# Designing a minibinder against a MarR family regulator

The target is a DNA-binding MarR family transcriptional regulator from Streptosporangium.

Target sequence: MNTVLLNARTADIIGLSPSDGQFLHLLELNGPLTPGRLSQLTGFSTGAVTGVVDRLEKRGFVHRERDMADRRKVLVVLDEDKSATELAPLYTEQGRHFTAVLADYSPAELALINGFLDRIAQTGPASTGAQP

Starting binder: SRRRRRRERIEALREELMDLWFQYQFLKFVRRKLRASADDPDDDFGFDPDLAERLIEVVDALLRVVRPMSERVIEEIRAAIAA

Here is the predicted structure of the unmutated complex.
Amino acid sequence: MNTVLLNARTADIIGLSPSDGQFLHLLELNGPLTPGRLSQLTGFSTGAVTGVVDRLEKRGFVHRERDMADRRKVLVVLDEDKSATELAPLYTEQGRHFTAVLADYSPAELALINGFLDRIAQTGPASTGAQP
Amino acid sequence: SRRRRRRERIEALREELMDLWFQYQFLKFVRRKLRASADDPDDDFGFDPDLAERLIEVVDALLRVVRPMSERVIEEIRAAIAA
Repeated sequence: MNTVLLNARTADIIGLSPSDGQFLHLLELNGPLTPGRLSQLTGFSTGAVTGVVDRLEKRGFVHRERDMADRRKVLVVLDEDKSATELAPLYTEQGRHFTAVLADYSPAELALINGFLDRIAQTGPASTGAQP
Repeated sequence: SRRRRRRERIEALREELMDLWFQYQFLKFVRRKLRASADDPDDDFGFDPDLAERLIEVVDALLRVVRPMSERVIEEIRAAIAA
């Protein structure tokens, strides 16, 4: 059940498209990326990448930085504080509900939940092998 | 057609990735509020510090679950574009 973690229409409210989300999540997971790397990872042309980055920068979700070692290299960097500020009004009531529900579990139950989540997070093809 | 089905699949995957990004941001928001509540007892998220730390541990575990889900969707988009 996806009850309190996500409003699927929040993107429309703040004016983001699905391709905007793809760029933002790539930056979240990989850290700063060049426009060329974004083009490779998304399959958009370099011109289309420039357009998306320009839109996101105008909205304050990313900014461009020059590499200190090579000022010709440009990195697109996620603005963590802007995302938090823009989304906070949408998340406050949901967050209070989420934490209140979780807080009703005992410490032992929270530890069990945490252990289960860690096991789920570590499961994958590389981790499926028995010891050789 | 195959081209239309591929385009529709890529768009659906991009919407799924957007949802995962919002889930990630929501969990980071909760973690930030729980961390701040230790310093401000009048905060809306005012839990005692020991409980707040336990909740943060669960939120951190949830973030570790969301990351591979997002990485899988990103790979599926890349593969669908390449097909």

All structures and binding effects described here come from computer prediction, not laboratory measurement.

## The first helix and the loop

The starting binder is the first template, the design against which mutants are compared. We change Trp21 to Gln, Phe26 to Thr and Ile77 to Gln. Trp21 rests on target leucines and His25, Phe26 spans target Tyr91 to Phe98, and Ile77 grazes target Gln22. This mutant shows a predicted loss in affinity. Gln21 leaves the leucines and Thr26 retains only target Gln94, so reduced hydrophobic burial is a likely cause.

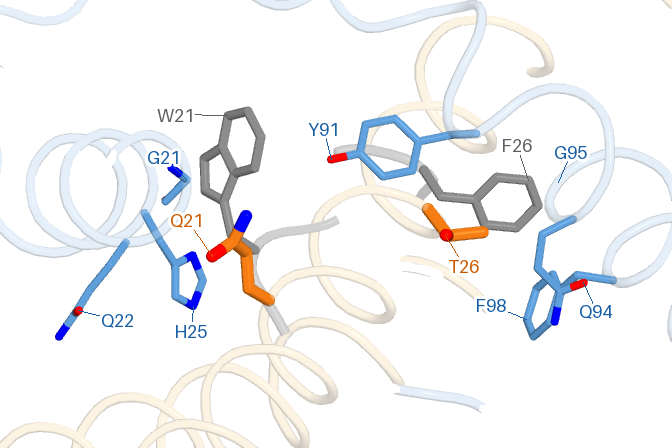
Binder Trp21 to Gln and Phe26 to Thr near target His25, Tyr91 and Phe98, with old side chains gray, new ones orange and target residues blue. Each close-up shows one of several predicted models, with close polar atoms joined by dashes; the description keeps to bonds found in a majority of the models.

Next come Asp19 to Ile, Leu20 to Phe and Ile74 to Arg, at positions touching target Leu6, His25 (faintly) and Leu26, respectively. The prediction is essentially unaltered binding. Ile19 finds no steady partner, while Arg74 still meets target Leu26, probably through its hydrocarbon stem. The template stays.

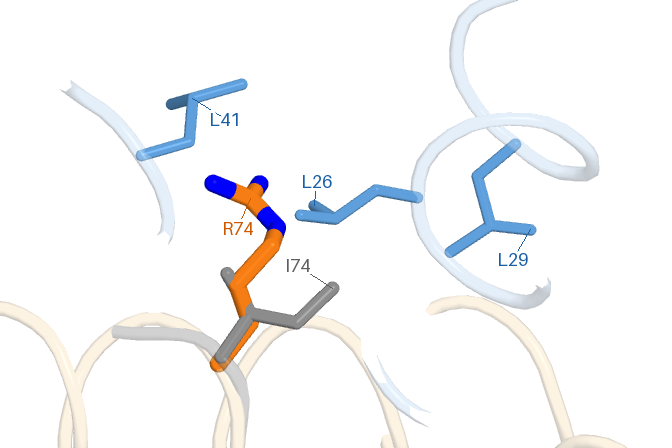
Binder Ile74 to Arg beside target Leu26, Leu29 and Leu41.

Consider Trp21 to Tyr, Lys28 to Arg and Phe45 to Trp. Besides Trp21's leucine patch, this involves Lys28's salt bridges to target Glu28 and Glu80, and Phe45's seat on target Gly95, Arg96 and Thr99. The modelled complex binds about as before. Tyr21 covers less, but Arg28 and Trp45 keep their partners, as suits a conserved charge and a conserved aromatic character.

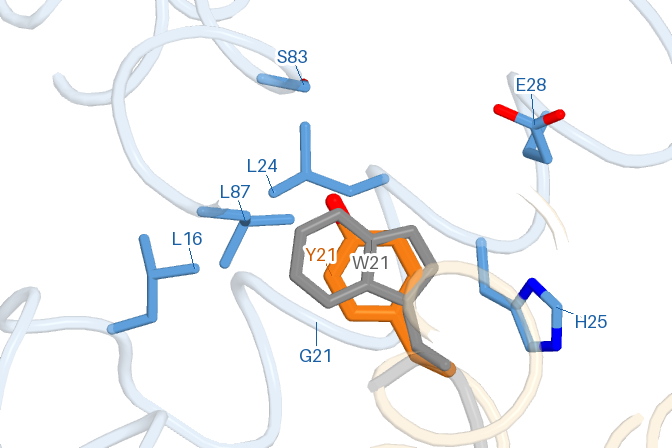
Binder Trp21 to Tyr near target Leu16, Leu24, His25 and Leu87.

Now take Phe26 to Met, Phe29 to Leu and Asp44 to Lys. Both rings lie on the target helix carrying Tyr91, and Asp44 pairs with target Arg96. These replacements hurt predicted binding. Met26 touches only target Tyr91, Leu29 shifts toward target Ala84, and the salt bridge disappears. Flat rings may cover this helix better than aliphatic chains.

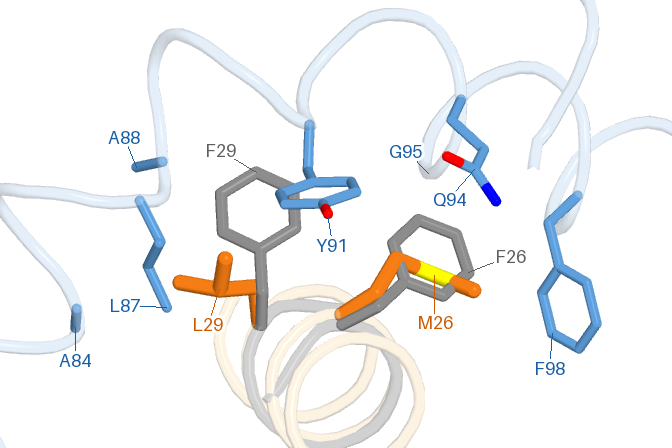
Binder Phe26 to Met and Phe29 to Leu along target Ala88, Tyr91 and Phe98.

The binder is altered by Glu11 to Asp, Asp44 to Asn and Ile81 to Val. Glu11 has no steady contact, Asp44 pairs with target Arg96, and Ile81 brushes target Thr42 and Gly43. Its computed grip stays much as it was. Asn44 also gives up the salt bridge, which therefore seems dispensable. The template is unchanged.

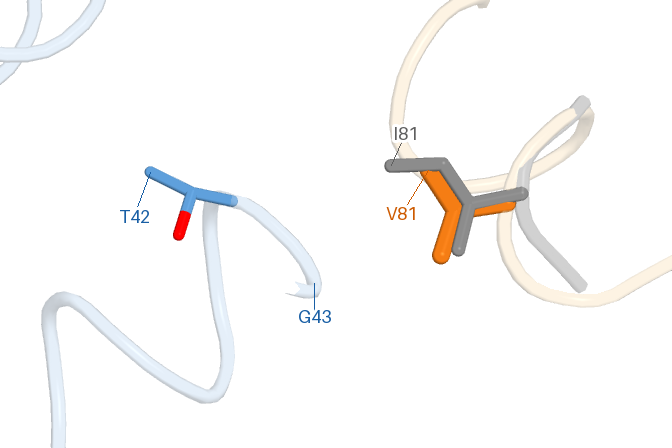
Binder Ile81 to Val near target Thr42 and Gly43.

Another mutant combines Asp19 to Leu, Phe22 to Met and Phe26 to Ser. Asp19 and Phe22 touch the target's N-terminal region, Phe22 also reaches target Leu87, and Phe26 covers target Tyr91 to Phe98. Predicted affinity falls. Leu19 moves to target Asn7, Met22 loses target Leu6, Ile14 and Leu87, and Ser26 keeps only target Tyr91. Again, removing rings plausibly costs packing.

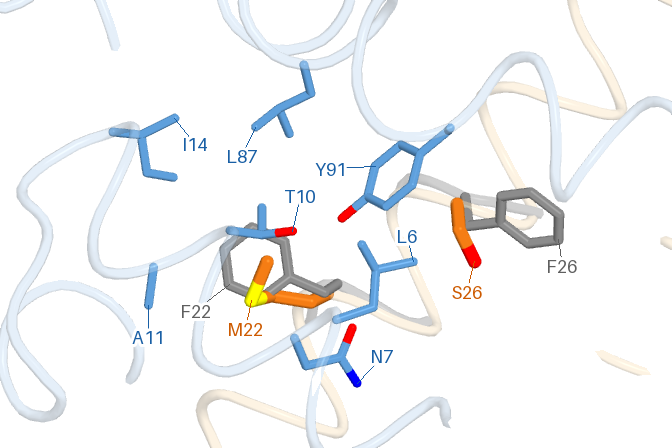
Binder Phe22 to Met and Phe26 to Ser near target Leu6, Leu87 and Tyr91.

## Where both helices meet the target

We change Arg14 to Ile, Phe45 to Lys and Leu55 to Phe. Arg14 hydrogen-bonds to target Gln22, Phe45 lies against target Arg96, and Leu55 contacts target Leu102, Ala103 and Leu110. The model indicates impaired binding. Phe55 keeps those partners, but Ile14 loses the hydrogen bond and Lys45 disengages, perhaps repelled by the target's Arg96.

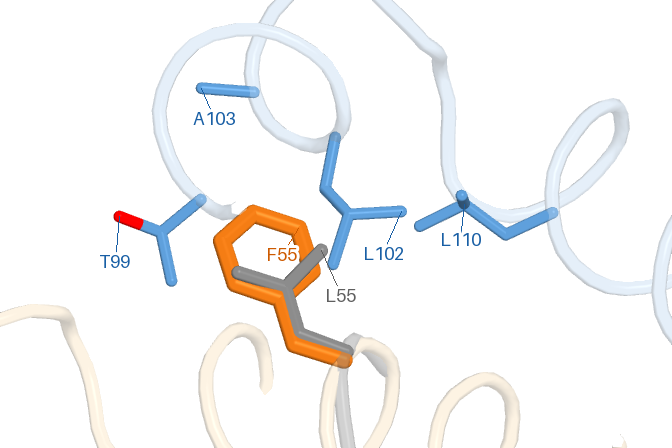
Binder Leu55 to Phe against target Leu102, Ala103 and Leu110.

Next are Tyr24 to Met, Leu34 to Val and Glu57 to Pro. Tyr24 touches target His25 and Glu28, Leu34 touches target Thr99, and Glu57 skims target Asn114. The resulting complex shows weaker predicted binding. Met24 loses target His25 and Val34 hardly reaches its partner. Proline, lacking a backbone NH, may also disturb the binder's second helix.

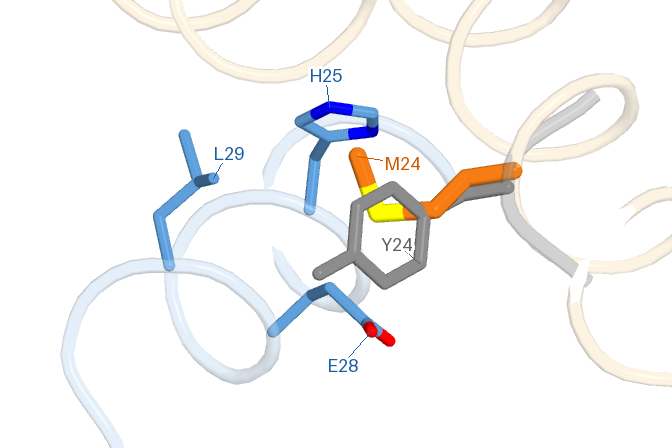
Binder Tyr24 to Met near target His25, Glu28 and Leu29.

Take Met18 to Gln, Lys28 to Arg and Ser70 to Ala. Met18 nestles against target Ala11 and Leu16 to Gly21, Lys28 pairs with target glutamates, and Ser70 hydrogen-bonds to target His25. The combination hurts computed binding. Gln18 trades some packing for backbone hydrogen bonds and Arg28 keeps its salt bridges. Ala70 cannot make the serine's bond, a possible cause.

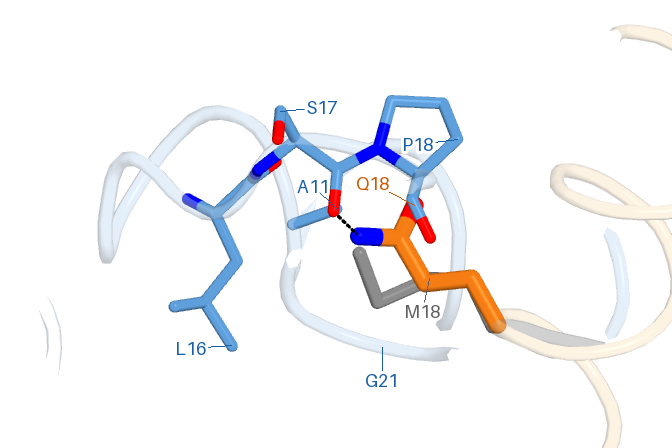
Binder Met18 to Gln near target Ala11, Leu16, Ser17 and Pro18.

The binder now receives Phe22 to Val, Leu55 to Val and Leu62 to Ile. Phe22 reaches target Ala11, Ile14 and Leu87, Leu55 spans target Leu102 to Leu110, and Leu62 sits on target Phe98 and Leu117. Its predicted grip loosens. Ile62 keeps its partners, but Val22 loses those just named and Val55 retains only target Leu102. Valine is probably too short.

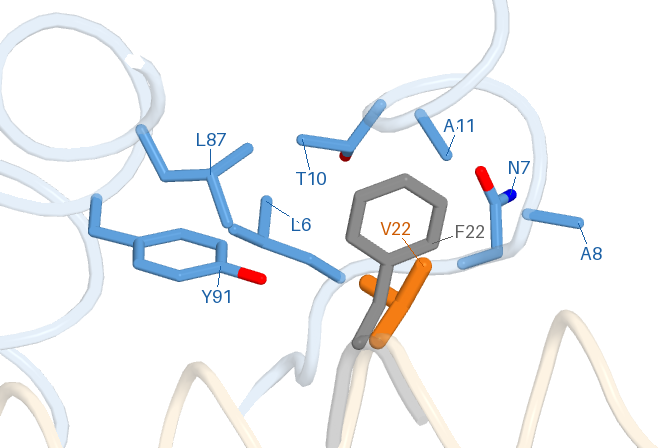
Binder Phe22 to Val near target Leu6, Thr10 and Tyr91.

Consider Trp21 to Leu, Ala61 to Glu and Arg67 to Trp. Trp21 covers target leucines, Ala61 faces target Leu117, and Arg67 hydrogen-bonds to the backbone of target Leu29. The predicted loss in affinity is large. No reliable arrangement emerges, so contacts cannot explain it, though Glu61 would bring negative charge near target Asp118.

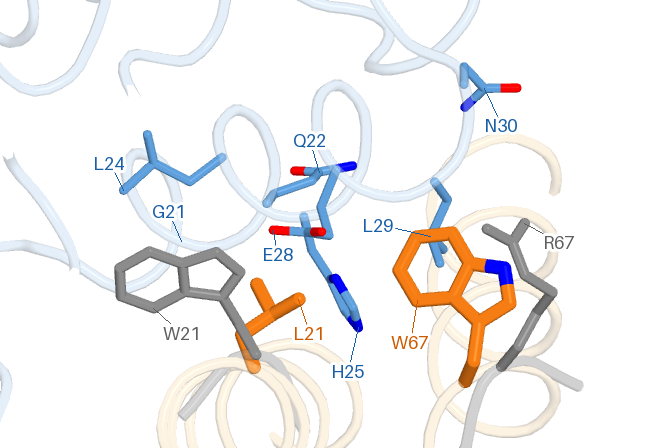
Binder Trp21 to Leu and Arg67 to Trp, laid onto the template's pose near target His25 and Leu29.

Met18 to Gln and Lys28 to Arg return, at the target's Pro18 region and glutamate pair, now with Arg54 to Asp beside target Pro107. Modelled binding is roughly unaltered, and the template stays. Gln18 bonds to target Ser17's backbone, Arg28 keeps its bridges, and Asp54 makes only faint contact. Since the shared replacements are tolerated here, suspicion for their earlier setback falls on Ser70 to Ala.

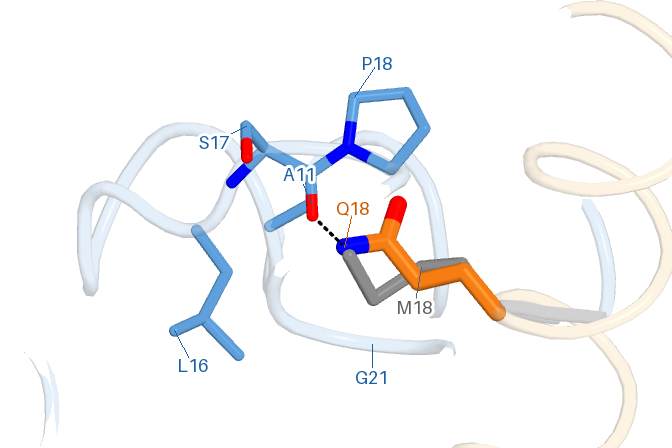
Binder Met18 to Gln beside target Ser17, Pro18 and Gly21.

We try Gln25 to Ser, Phe45 to Tyr and Ala61 to Ser. Gln25 hydrogen-bonds to target Glu28, Phe45 rests on target Arg96 and Thr99, and Ala61 touches target Leu117. The complex shows improved predicted binding, and this mutant becomes the template. Ser25 bonds to target Tyr91, Tyr45 stays seated, and Ser61 adds hydrogen bonds to target Asn114 and Asp118. Small hydroxyl groups may supply polar contacts without crowding, although no replacement is isolated.

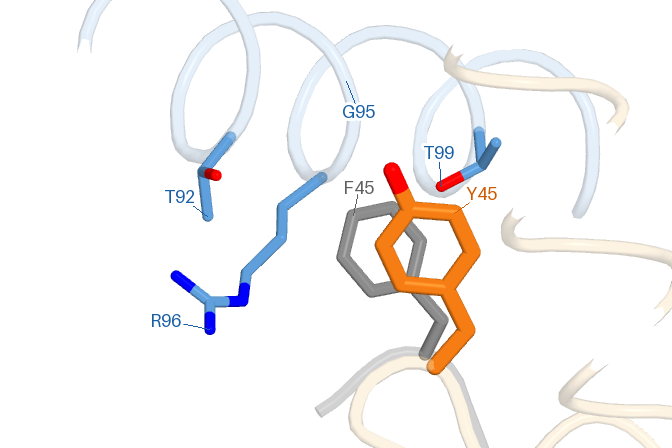
Binder Phe45 to Tyr near target Gly95, Arg96 and Thr99.

Next come Arg32 to Gln, Phe47 to His and Ser70 to Arg. Arg32 pairs with target Asp81, Phe47 covers target Thr99 and Ala103, and Ser70 bonds to target His25. These replacements severely hurt predicted binding. None holds a steady contact, and binder Trp21 loses partners too, suggesting disruption across the interface.

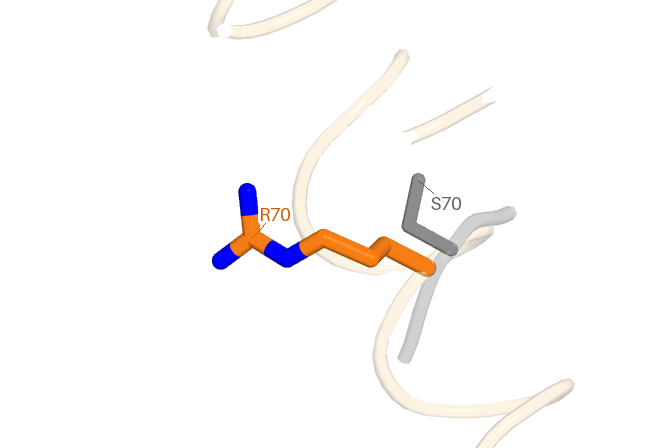
Binder Ser70 to Arg, with the template laid onto the mutant's pose and no target residue near enough to draw.

The binder is altered by Leu27 to Arg, Ser61 to Asn and Ser70 to Gly. Leu27 grazes target Phe98, while the serines bond to target Asn114, Asp118 and His25. Its computed grip loosens sharply. No trustworthy pose remains to explain this; crowding at binder position 61 and a helix weakened by glycine are possibilities.

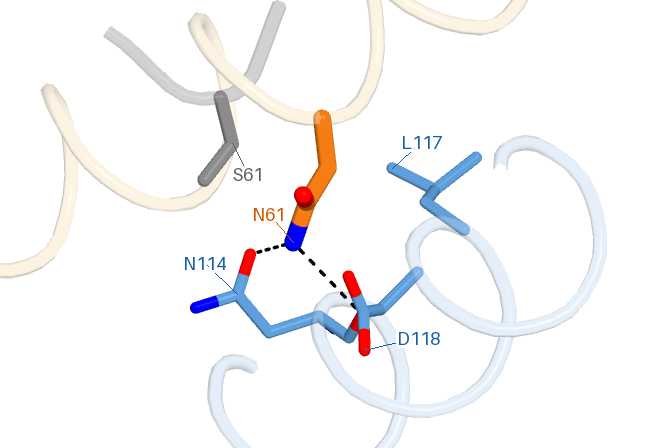
Binder Ser61 to Asn near target Asn114, Leu117 and Asp118.

## The surface around target His25 and Tyr91

Now take Trp21 to Ala, Phe22 to Tyr and Lys28 to Arg. Trp21 occupies the target's leucine patch, Phe22 touches target Leu6, Asn7, Ala11 and Tyr91, and Lys28 bridges target Glu28 and Glu80. Predicted affinity rises, and this mutant becomes the template. The binder shifts: Ala21 meets target His25 and Leu29, Tyr22 lies on target His25 and Tyr91 and bonds to target Gln94, and Arg28 still bridges target Glu80. Binder Arg14 moves onto target Gln40 and Leu41. Shedding bulk while adding a hydroxyl may permit this seating, but the contributions cannot be separated.

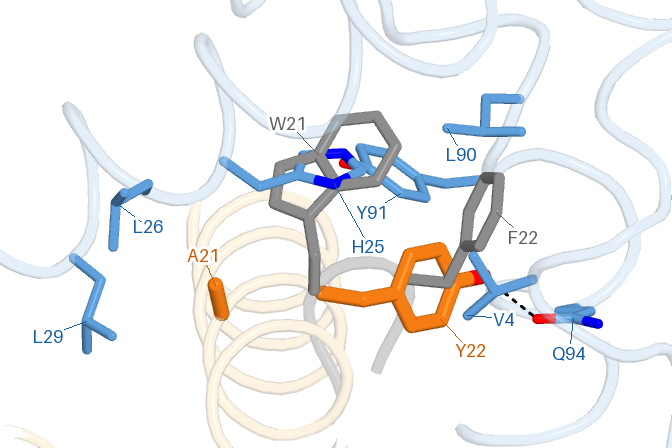
Binder Phe22 to Tyr and Trp21 to Ala among target His25, Leu29, Tyr91 and Gln94.

We change Leu17 to Lys, Tyr24 to Lys and Val65 to Ala. Leu17 contacts target Leu26 and Leu41, Tyr24 covers target Glu28 and Leu29, and Val65 meets target Ile120 and Ala121. The model indicates greatly impaired binding. Lys24 disengages, while Lys17 and Ala65 make only glancing contact. Charged or shortened side chains probably serve these largely nonpolar patches poorly.

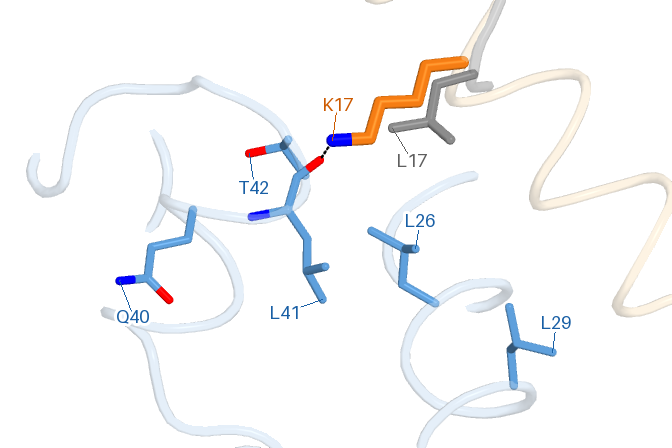
Binder Leu17 to Lys near target Leu26, Leu41 and Thr42.

Consider Phe29 to Glu, Phe47 to Ile and Leu62 to Val. Phe29 covers target Ala88, Tyr91 and Thr92, Phe47 covers target Thr99 and Ala103, and Leu62 touches target Phe98 and Leu117. The complex shows much weaker predicted binding. Glu29 places charge on a mostly nonpolar surface, and Ile47 and Val62 scarcely reach the target, likely leaving gaps.

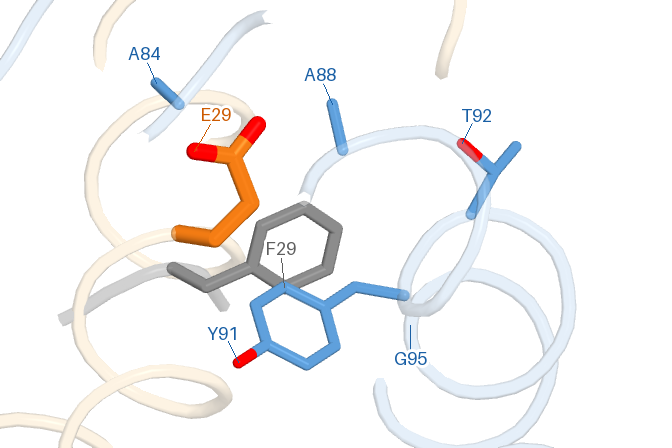
Binder Phe29 to Glu against target Ala88, Tyr91 and Thr92.

## What the target wants from a binder

The best design by prediction carries Trp21 to Ala, Phe22 to Tyr, Gln25 to Ser, Lys28 to Arg, Phe45 to Tyr and Ala61 to Ser.

Final binder: SRRRRRRERIEALREELMDLAYQYSFLRFVRRKLRASADDPDDDYGFDPDLAERLIEVVDSLLRVVRPMSERVIEEIRAAIAA

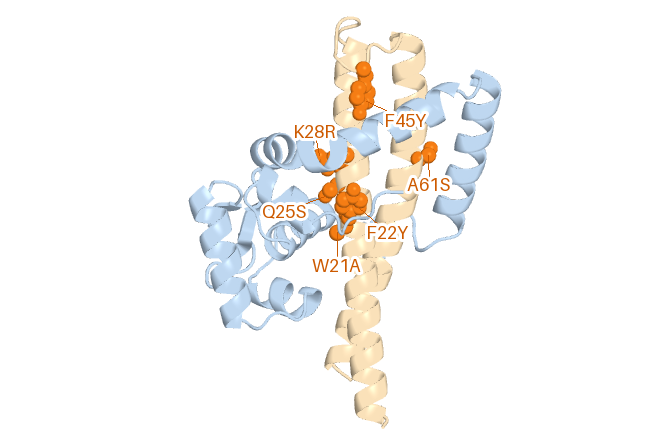
The final complex, with the target pale blue, the binder pale orange and side chains that differ from the start as orange spheres.

Replacements were always made in groups, so advice on single positions is inferred. The predictions favor aromatic rings at binder positions 22, 26, 29, 45 and 47, along the target helix from Ala88 to Ala103. They also favor binder Leu55, Leu62 and Val65 against the target's hydrophobic surface from Phe98 to Ala121, and binder Leu17 and Tyr24 against target Leu26, Leu29 and Leu41.

Among polar contacts, they favor serines at binder positions 25, 61 and 70 and a positive charge at 28, facing target Glu80. Binder position 21 can be small when accompanied by Tyr22, and binder Asp44 appears optional. The predictions disfavor shortening or charging the hydrophobic anchors, side chains larger than serine at binder position 61, and proline or glycine within the binder's second helix.